Scientist: A histidine, the hallmark residue of HPt domains, sits beside a phenylalanine in this helical site. Our target is an HPt domain-containing protein from Rhodobacterales, and the design is an 87-residue minibinder.

Target: MNWARVQDLRREVGEDAFSEVVALFLEETESVAQTLRAPSPATPLTPGDLEDLMHFLKGAALNLGFDELARLCQTAEVDARTGTSAEIDITPILNAYDQSKSDLLAGLPRLGAVA

Starting binder: SSPYEMAKREIERLEERVAPYPKIARESSRLFDAFVNMAGRLAAPEDAERLFDLIDMLFDRLDARIKAAGGADGGETSAARRRRRRQ

Structure prediction before any mutation:
């Protein structure tokens, strides 16, 4: 977790909106994670869909200080865009998301106490 | 056009998108204010990219809420919006 980034986000969006912005990121990234865990057989993810999902997840990760997730998403986005990998492994991405979300939720009360 | 002016234009599009839905507009107004504040604090181009990511997430959320309320899709995806901004 990049806690310096989390504090910068709080400063950038303002104290009044910080919890709402974090909730927005978590809701939207959870929606993406669910799509990656259980893609619909009727609408399979194309390489273009995967590129878009990885770009989205990378953006959320960079804003929330999920640096490991951001790095994994960057690699997957490039691989989906260029077709340089036969198959993109989603499991490390989901694991990094789950760990980062857990770390964020555990640390937010302490961040408020330190600020 | 500057990254600040581009970000303001995108936030205006968000406001226009929710204007027909007063409850959604009211519930989103603090986020709009927060993103305008963030846009005013941009110091470098890489800061703008983080703001545009927030804006795209908010578009996706609001489009989903409008659809759940029986409204039409917005027609533009986040990917298409990103491509438009890069041109």

Colleague: Every structure and outcome here is computed, not measured. Each variant carries substitutions in the binder and is compared with the template, the best design so far.

Scientist: Does R30D+M38N+M57F improve or worsen binding?

Colleague: It greatly worsens predicted binding, leaving no reliable pose. In the template, helix 2's R30 forms a salt bridge with target E20, and M38 rests against target E12. Helix 3's M57 nestles among target F25, E28, F56 and A60. Aspartate may repel E20 and a rigid ring may fit poorly, but the effects can't be separated.

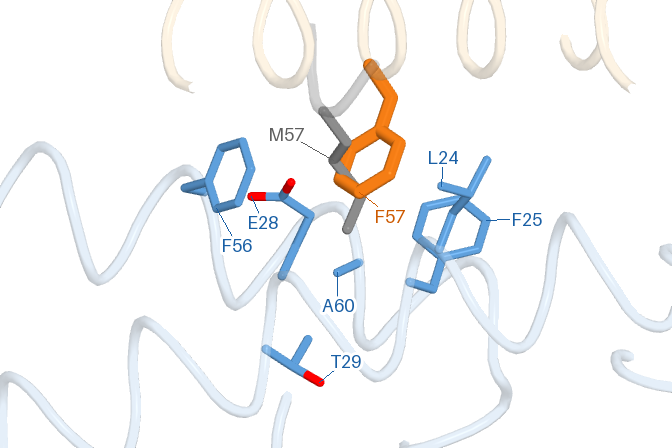
M57F near target F25, E28, F56 and A60, with the old side chain gray, the new one orange and target residues blue. In every panel, a dashed line is a polar contact in that particular model; only those that persist from model to model count as bonds in the text.

Scientist: Were the binder to carry R30Y+R41K+D60A, how would it fare?

Colleague: Likely worse than the template, with its placement uncertain. Besides replacing R30, it changes helix 2's R41, which hydrogen-bonds to the backbone of target R11 and E12. Lysine may not reproduce those bonds. D60, on helix 3, only grazes target E28 and F56.

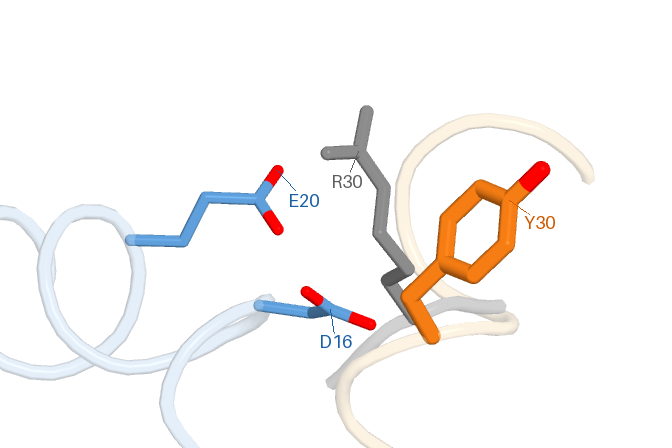
R30Y overlaid on the template's pose, near target D16 and E20.

Scientist: R30E+M38R+L58Y: good idea or bad?

Colleague: Bad; predicted binding drops, and no clear pose emerges. An acid again replaces the partner of target E20, position 38 gains a charge, and helix 3's L58, which lies against target L24, grows bulkier. Any of these could contribute.

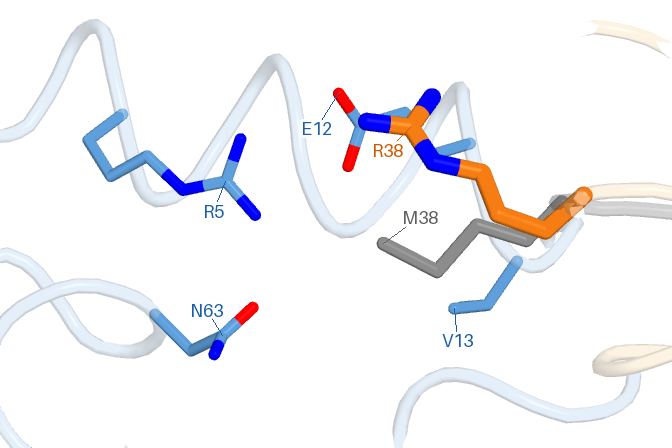
M38R overlaid on the template's pose, near target R5, E12 and V13.

Scientist: Any binding penalty from R30N+A34V+M38Y?

Colleague: Yes, a predicted penalty. All three lie on helix 2, where A34 just brushes target V13 and A17. Larger side chains at 34 and 38 might hold the helix away, though there's no dependable pose to confirm it.

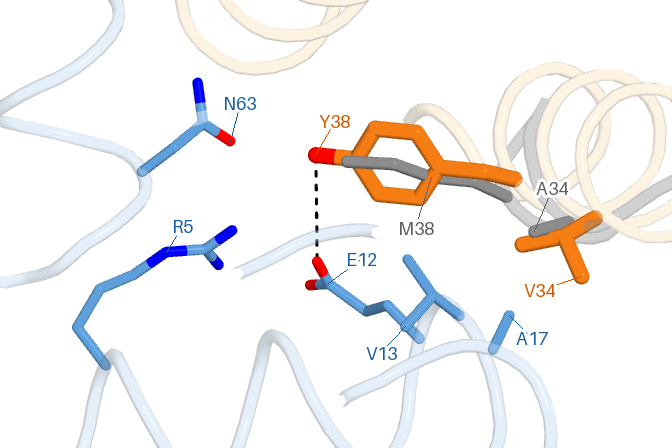
M38Y and A34V near target R5, E12, V13 and A17.

Scientist: Is A34S predicted to be an improvement?

Colleague: No, a step backward, and the docking becomes uncertain. Alanine's touch on target V13 and A17 is light, but those neighbors are nonpolar. A serine hydroxyl may lose water there without finding a partner.

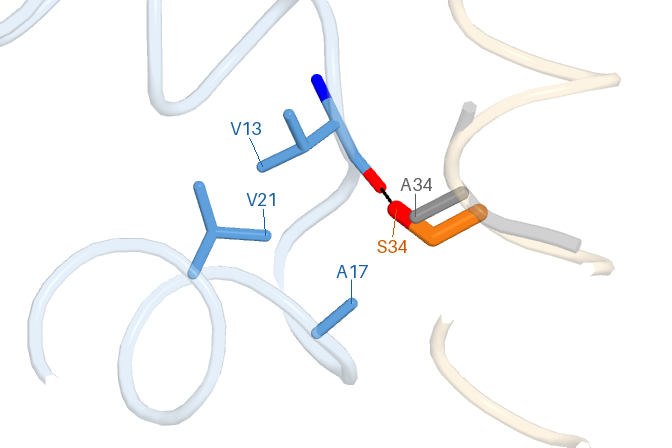
A34S near target V13, A17 and V21.

Scientist: Would you keep R50S or drop it?

Colleague: Drop it; modelled binding suffers, with no settled pose. On helix 3, R50 lies against target R5 and N63, makes a backbone hydrogen bond with N63 and pairs with target E12. Serine removes a positive charge close to R5, but is probably too small to preserve the packing.

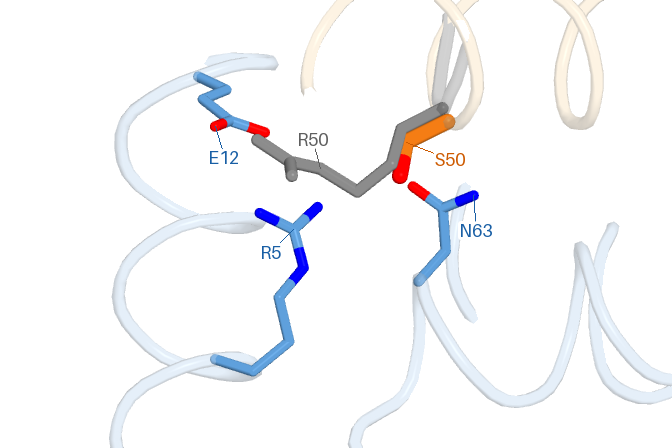
R50S overlaid on the template's pose, near target R5, E12 and N63.

Scientist: Does R41S+E49K+L54W help or hurt?

Colleague: It hurts predicted binding and leaves the pose unresolved. Serine lacks R41's reach toward the target backbone. On helix 3, E49 hardly meets target H55, while L54 sits against target F25, where tryptophan may be too large. No single culprit is isolated.

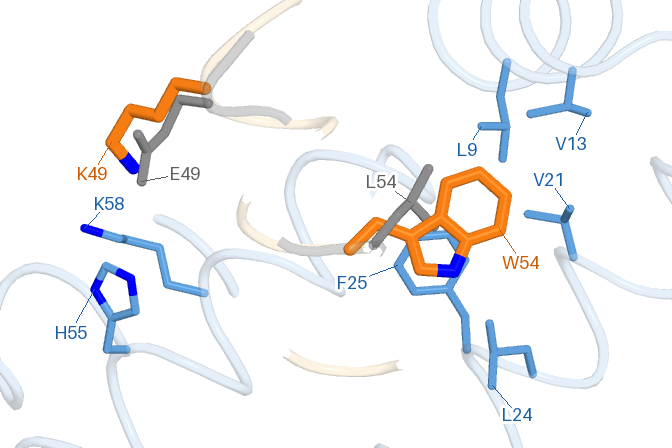
L54W and E49K overlaid on the template's pose, near target V21, F25 and H55.

Scientist: How would a binder with L31I+R50W+M57L fare?

Colleague: Likely worse, and it can't be placed reliably. Helix 2's L31 normally contacts target E20 and V21, R50 meets target R5 and N63, and M57 lies by target F25 and F56. All the replacements are hydrophobic, which suggests that greasiness alone is insufficient and shape matters.

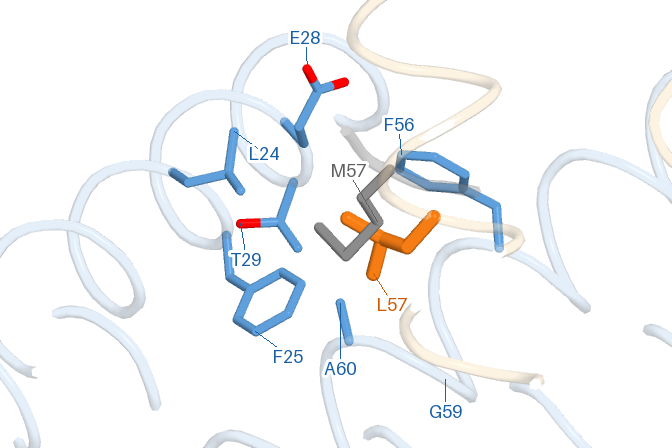
M57L near target L24, F25, F56 and A60.

Scientist: Is N37E a good idea or a bad one?

Colleague: A bad one; computed binding falls and the pose is doubtful. N37, on helix 2, only skims target E12. Glutamate would put a negative charge beside that acid, so repulsion is plausible.

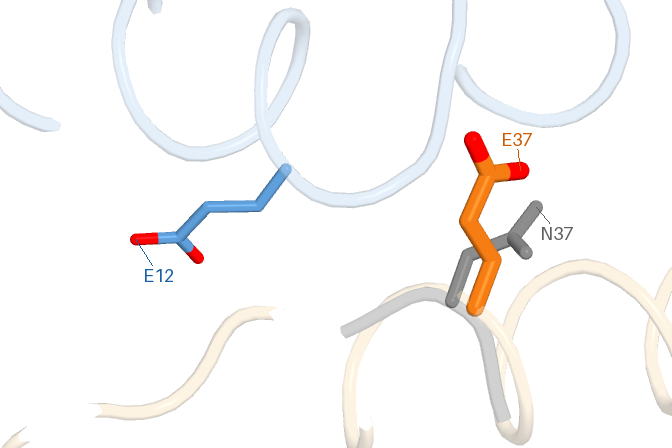
N37E beside target E12.

Scientist: Any penalty from R50Y?

Colleague: None; it's a predicted bonus, and this becomes the template. Tyrosine gives up the salt bridge to target E12, but keeps the packing on target R5 and N63 and the backbone hydrogen bond, and also reaches target L62. Binder R41 now leans on E12 too. The likely advantage is a neutral ring that fills the space without repelling R5.

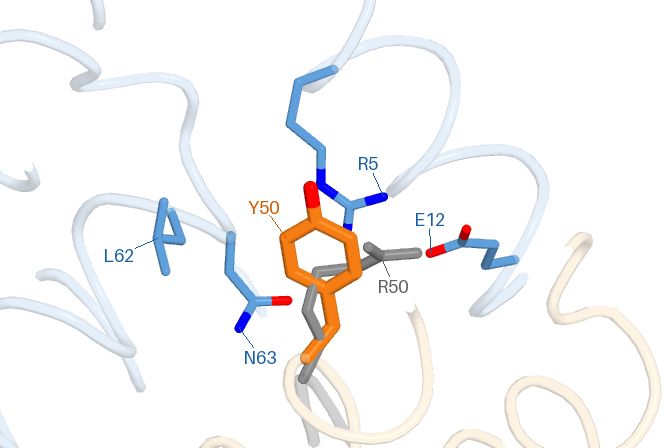
R50Y near target R5, E12, L62 and N63.

Scientist: Is M38Y alone predicted to improve on that?

Colleague: No, it's a setback. M38 lies against target E12 and V13, with a backbone-to-backbone hydrogen bond to E12. Tyrosine retains the packing and hydrogen-bonds to target R5 and E12, but the backbone pairing disappears, as does binder D60's contact with target F56. The ring may shift how the binder sits.

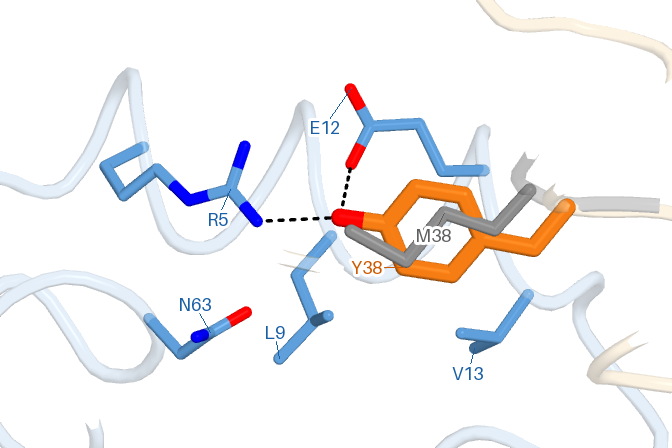
M38Y near target R5, E12 and V13.

Scientist: Keep or drop R30I+D47E+D53S?

Colleague: Keep it as the new template; predicted binding improves greatly. I30 still covers target A17 and E20, though arginine's salt bridge and its bond to target D16's backbone are gone. On helix 3, S53 stays against target G59 and adds hydrogen bonds to the backbone of G59 and A60, plausibly because a small hydroxyl can approach closely. Position 47, also on helix 3, has no lasting contact either way. Binder N37 now touches target V13 and bonds to its backbone, and the binder's loop residue L42 meets target E12. The credit belongs to the set.

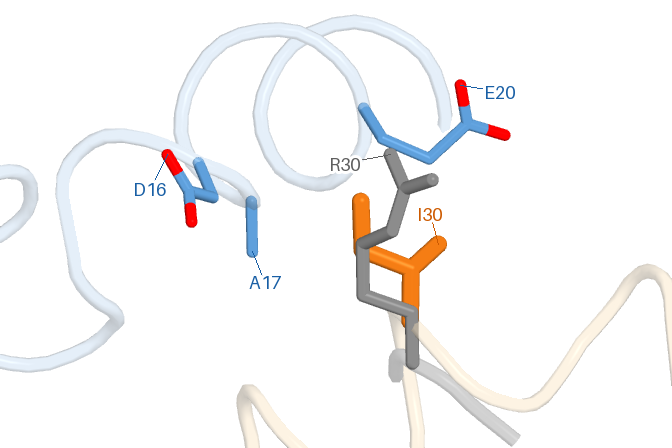
R30I near target D16, A17 and E20.

Scientist: Does A69L improve or worsen binding?

Colleague: It worsens it, in the prediction. Neither side chain at this helix 3 position steadily touches the target. Binder I30 gains contact with target D16, while binder L31 loses target L24 and binder N37 loses target V13. The contacts don't explain how the effect travels.

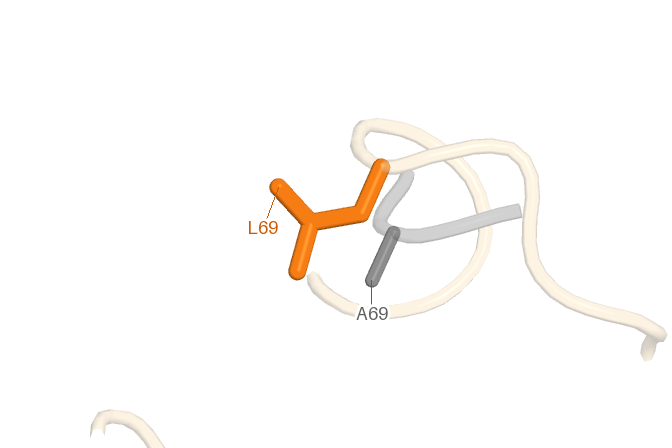
A69L, with no target residue close enough to draw.

Scientist: With L31M+R41H+L54Q, how would the binder do?

Colleague: Likely far worse, with no convincing pose. The template's L31 covers target E20, V21 and L24, and its R41 holds target R11's backbone. Histidine may fall short of that backbone, and glutamine at 54 would put a polar group against target F25. Their separate costs are unknown.

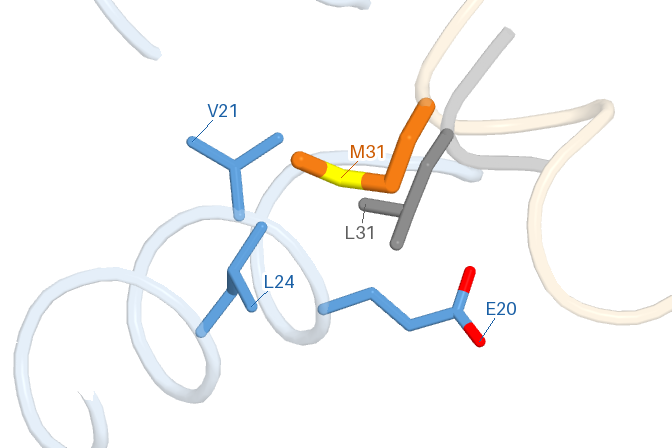
L31M near target E20, V21 and L24.

Scientist: R61S: good or bad for binding?

Colleague: Bad; expected affinity drops. Helix 3's R61 lays its stem along target L24 and forms a salt bridge with target E27. Serine scarcely reaches either, which probably explains the loss. The binder's helix 2 also loosens at I30, L31 and N37, although I30 picks up target D16.

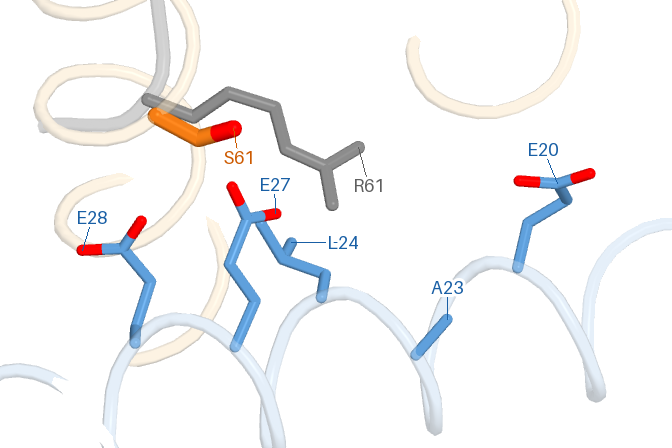
R61S near target L24, E27 and E28.

Scientist: Does L31K+S53Y+D60N carry a penalty?

Colleague: Yes, a large predicted one. K31 gains a salt bridge to target E20 but leaves target V21. Y53 touches target H55 and G59 without serine's bonds to the backbone. N60 relieves the like-charge pairing with target E28, yet loses contact with both it and target F56. Binder N37 and L42 also disengage. Better charge matching apparently can't repay the lost fit.

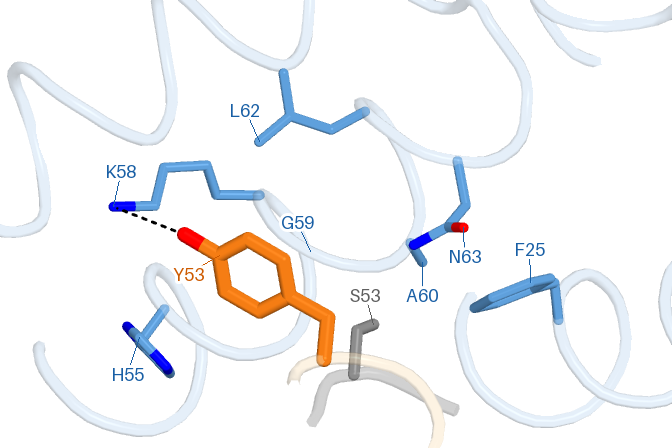
S53Y near target H55, G59 and A60.

Scientist: Is R61K predicted to beat the template?

Colleague: No, it's a big step backward. Lysine keeps both the contact with target L24 and the salt bridge to target E27, so local contacts don't explain the drop. Binder L31 does lose L24, and binder N37 loses target V13. Perhaps arginine's longer, broader tip helps seat both helices.

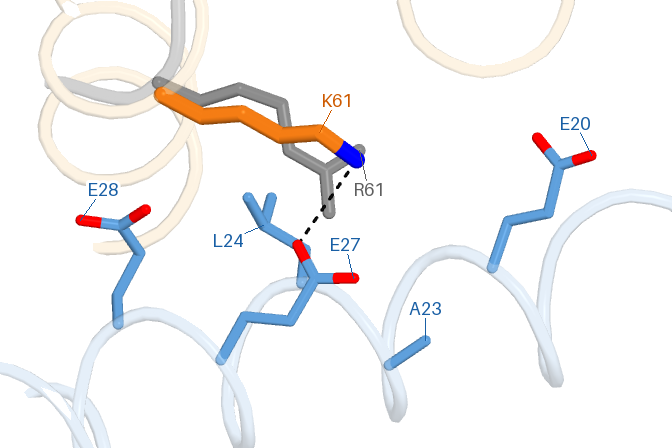
R61K near target L24 and E27.

Scientist: Would you keep M38I+S53D+R83Q?

Colleague: Drop it; modelled binding suffers badly, and no trustworthy pose remains. Branched isoleucine replaces the methionine against target E12 and V13. Position 53 loses its hydroxyl by target G59 and A60, and helix 4's R83 loses the charge that pairs with target D52. Each could matter.

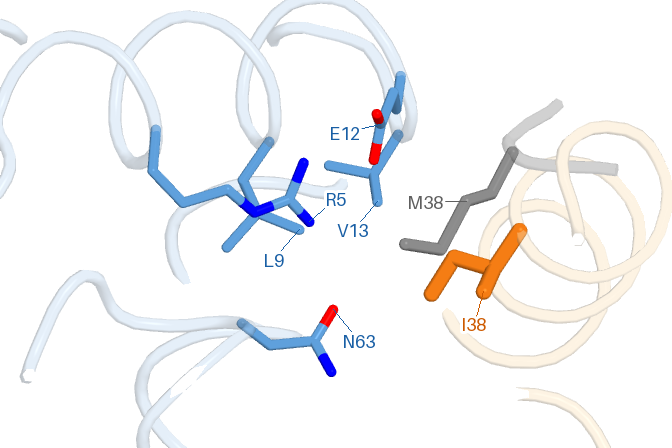
M38I near target R5, E12 and V13.

Scientist: Does F32Y+Y50R+M57R strengthen or weaken binding?

Colleague: It sharply weakens predicted binding, and the binder docks differently. Position 50 moves from target R5, L62 and N63 to target L24 and E27. Position 57 leaves the patch around target F25 and F56 for target D16, A17 and E20. Position 32, on helix 2, has no stable contact before or after. Burying a charge at 57 may be too costly, though that substitution isn't isolated.

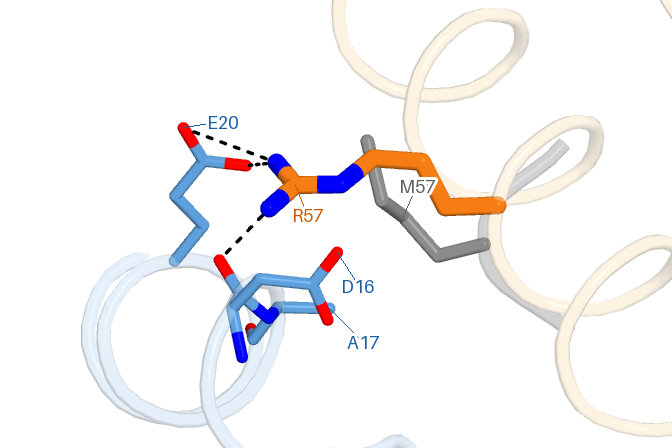
M57R near target D16, A17 and E20, with the old binder overlaid on the new pose.

Scientist: Which design comes out best overall?

Colleague: The one carrying R30I+D47E+R50Y+D53S. It is predicted to bind far better than the start, with a confidently modelled interface.

Final binder: SSPYEMAKREIERLEERVAPYPKIARESSILFDAFVNMAGRLAAPEEAEYLFSLIDMLFDRLDARIKAAGGADGGETSAARRRRRRQ

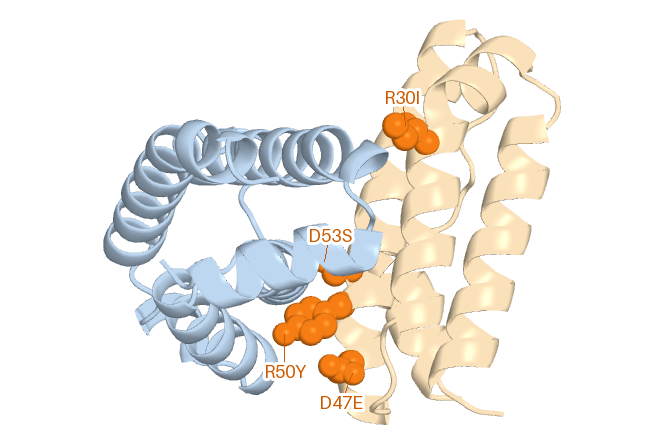
The final complex, with the target pale blue, the binder pale orange and side chains that differ from the start as orange spheres.

Scientist: So what does this target want from a binder?

Colleague: The predictions favor a hydrophobic center, with flexible M57 against target F25 and F56, and leucines at 31, 54 and 58 covering target V21, L24 and F25. They favor tyrosine at 50, beside target R5 and L62, and arginine specifically at 61, facing target E27. Serine at 53 near the target backbone and isoleucine at 30 are favored as part of a combination.

Along the binder's helix 2, small A34, neutral N37, unbranched M38 and long R41 fit against target R11 through V13. Helix 4's R82 and R83 pair with target D52, and R82 also rests on target H55.

The predictions argue against serine at 34, 50 or 61, glutamate at 37, tyrosine at 38 and even lysine at 61. Less directly, they discourage polar or bulkier groups in the hydrophobic center, and new salt bridges that come at the expense of close packing and backbone hydrogen bonds.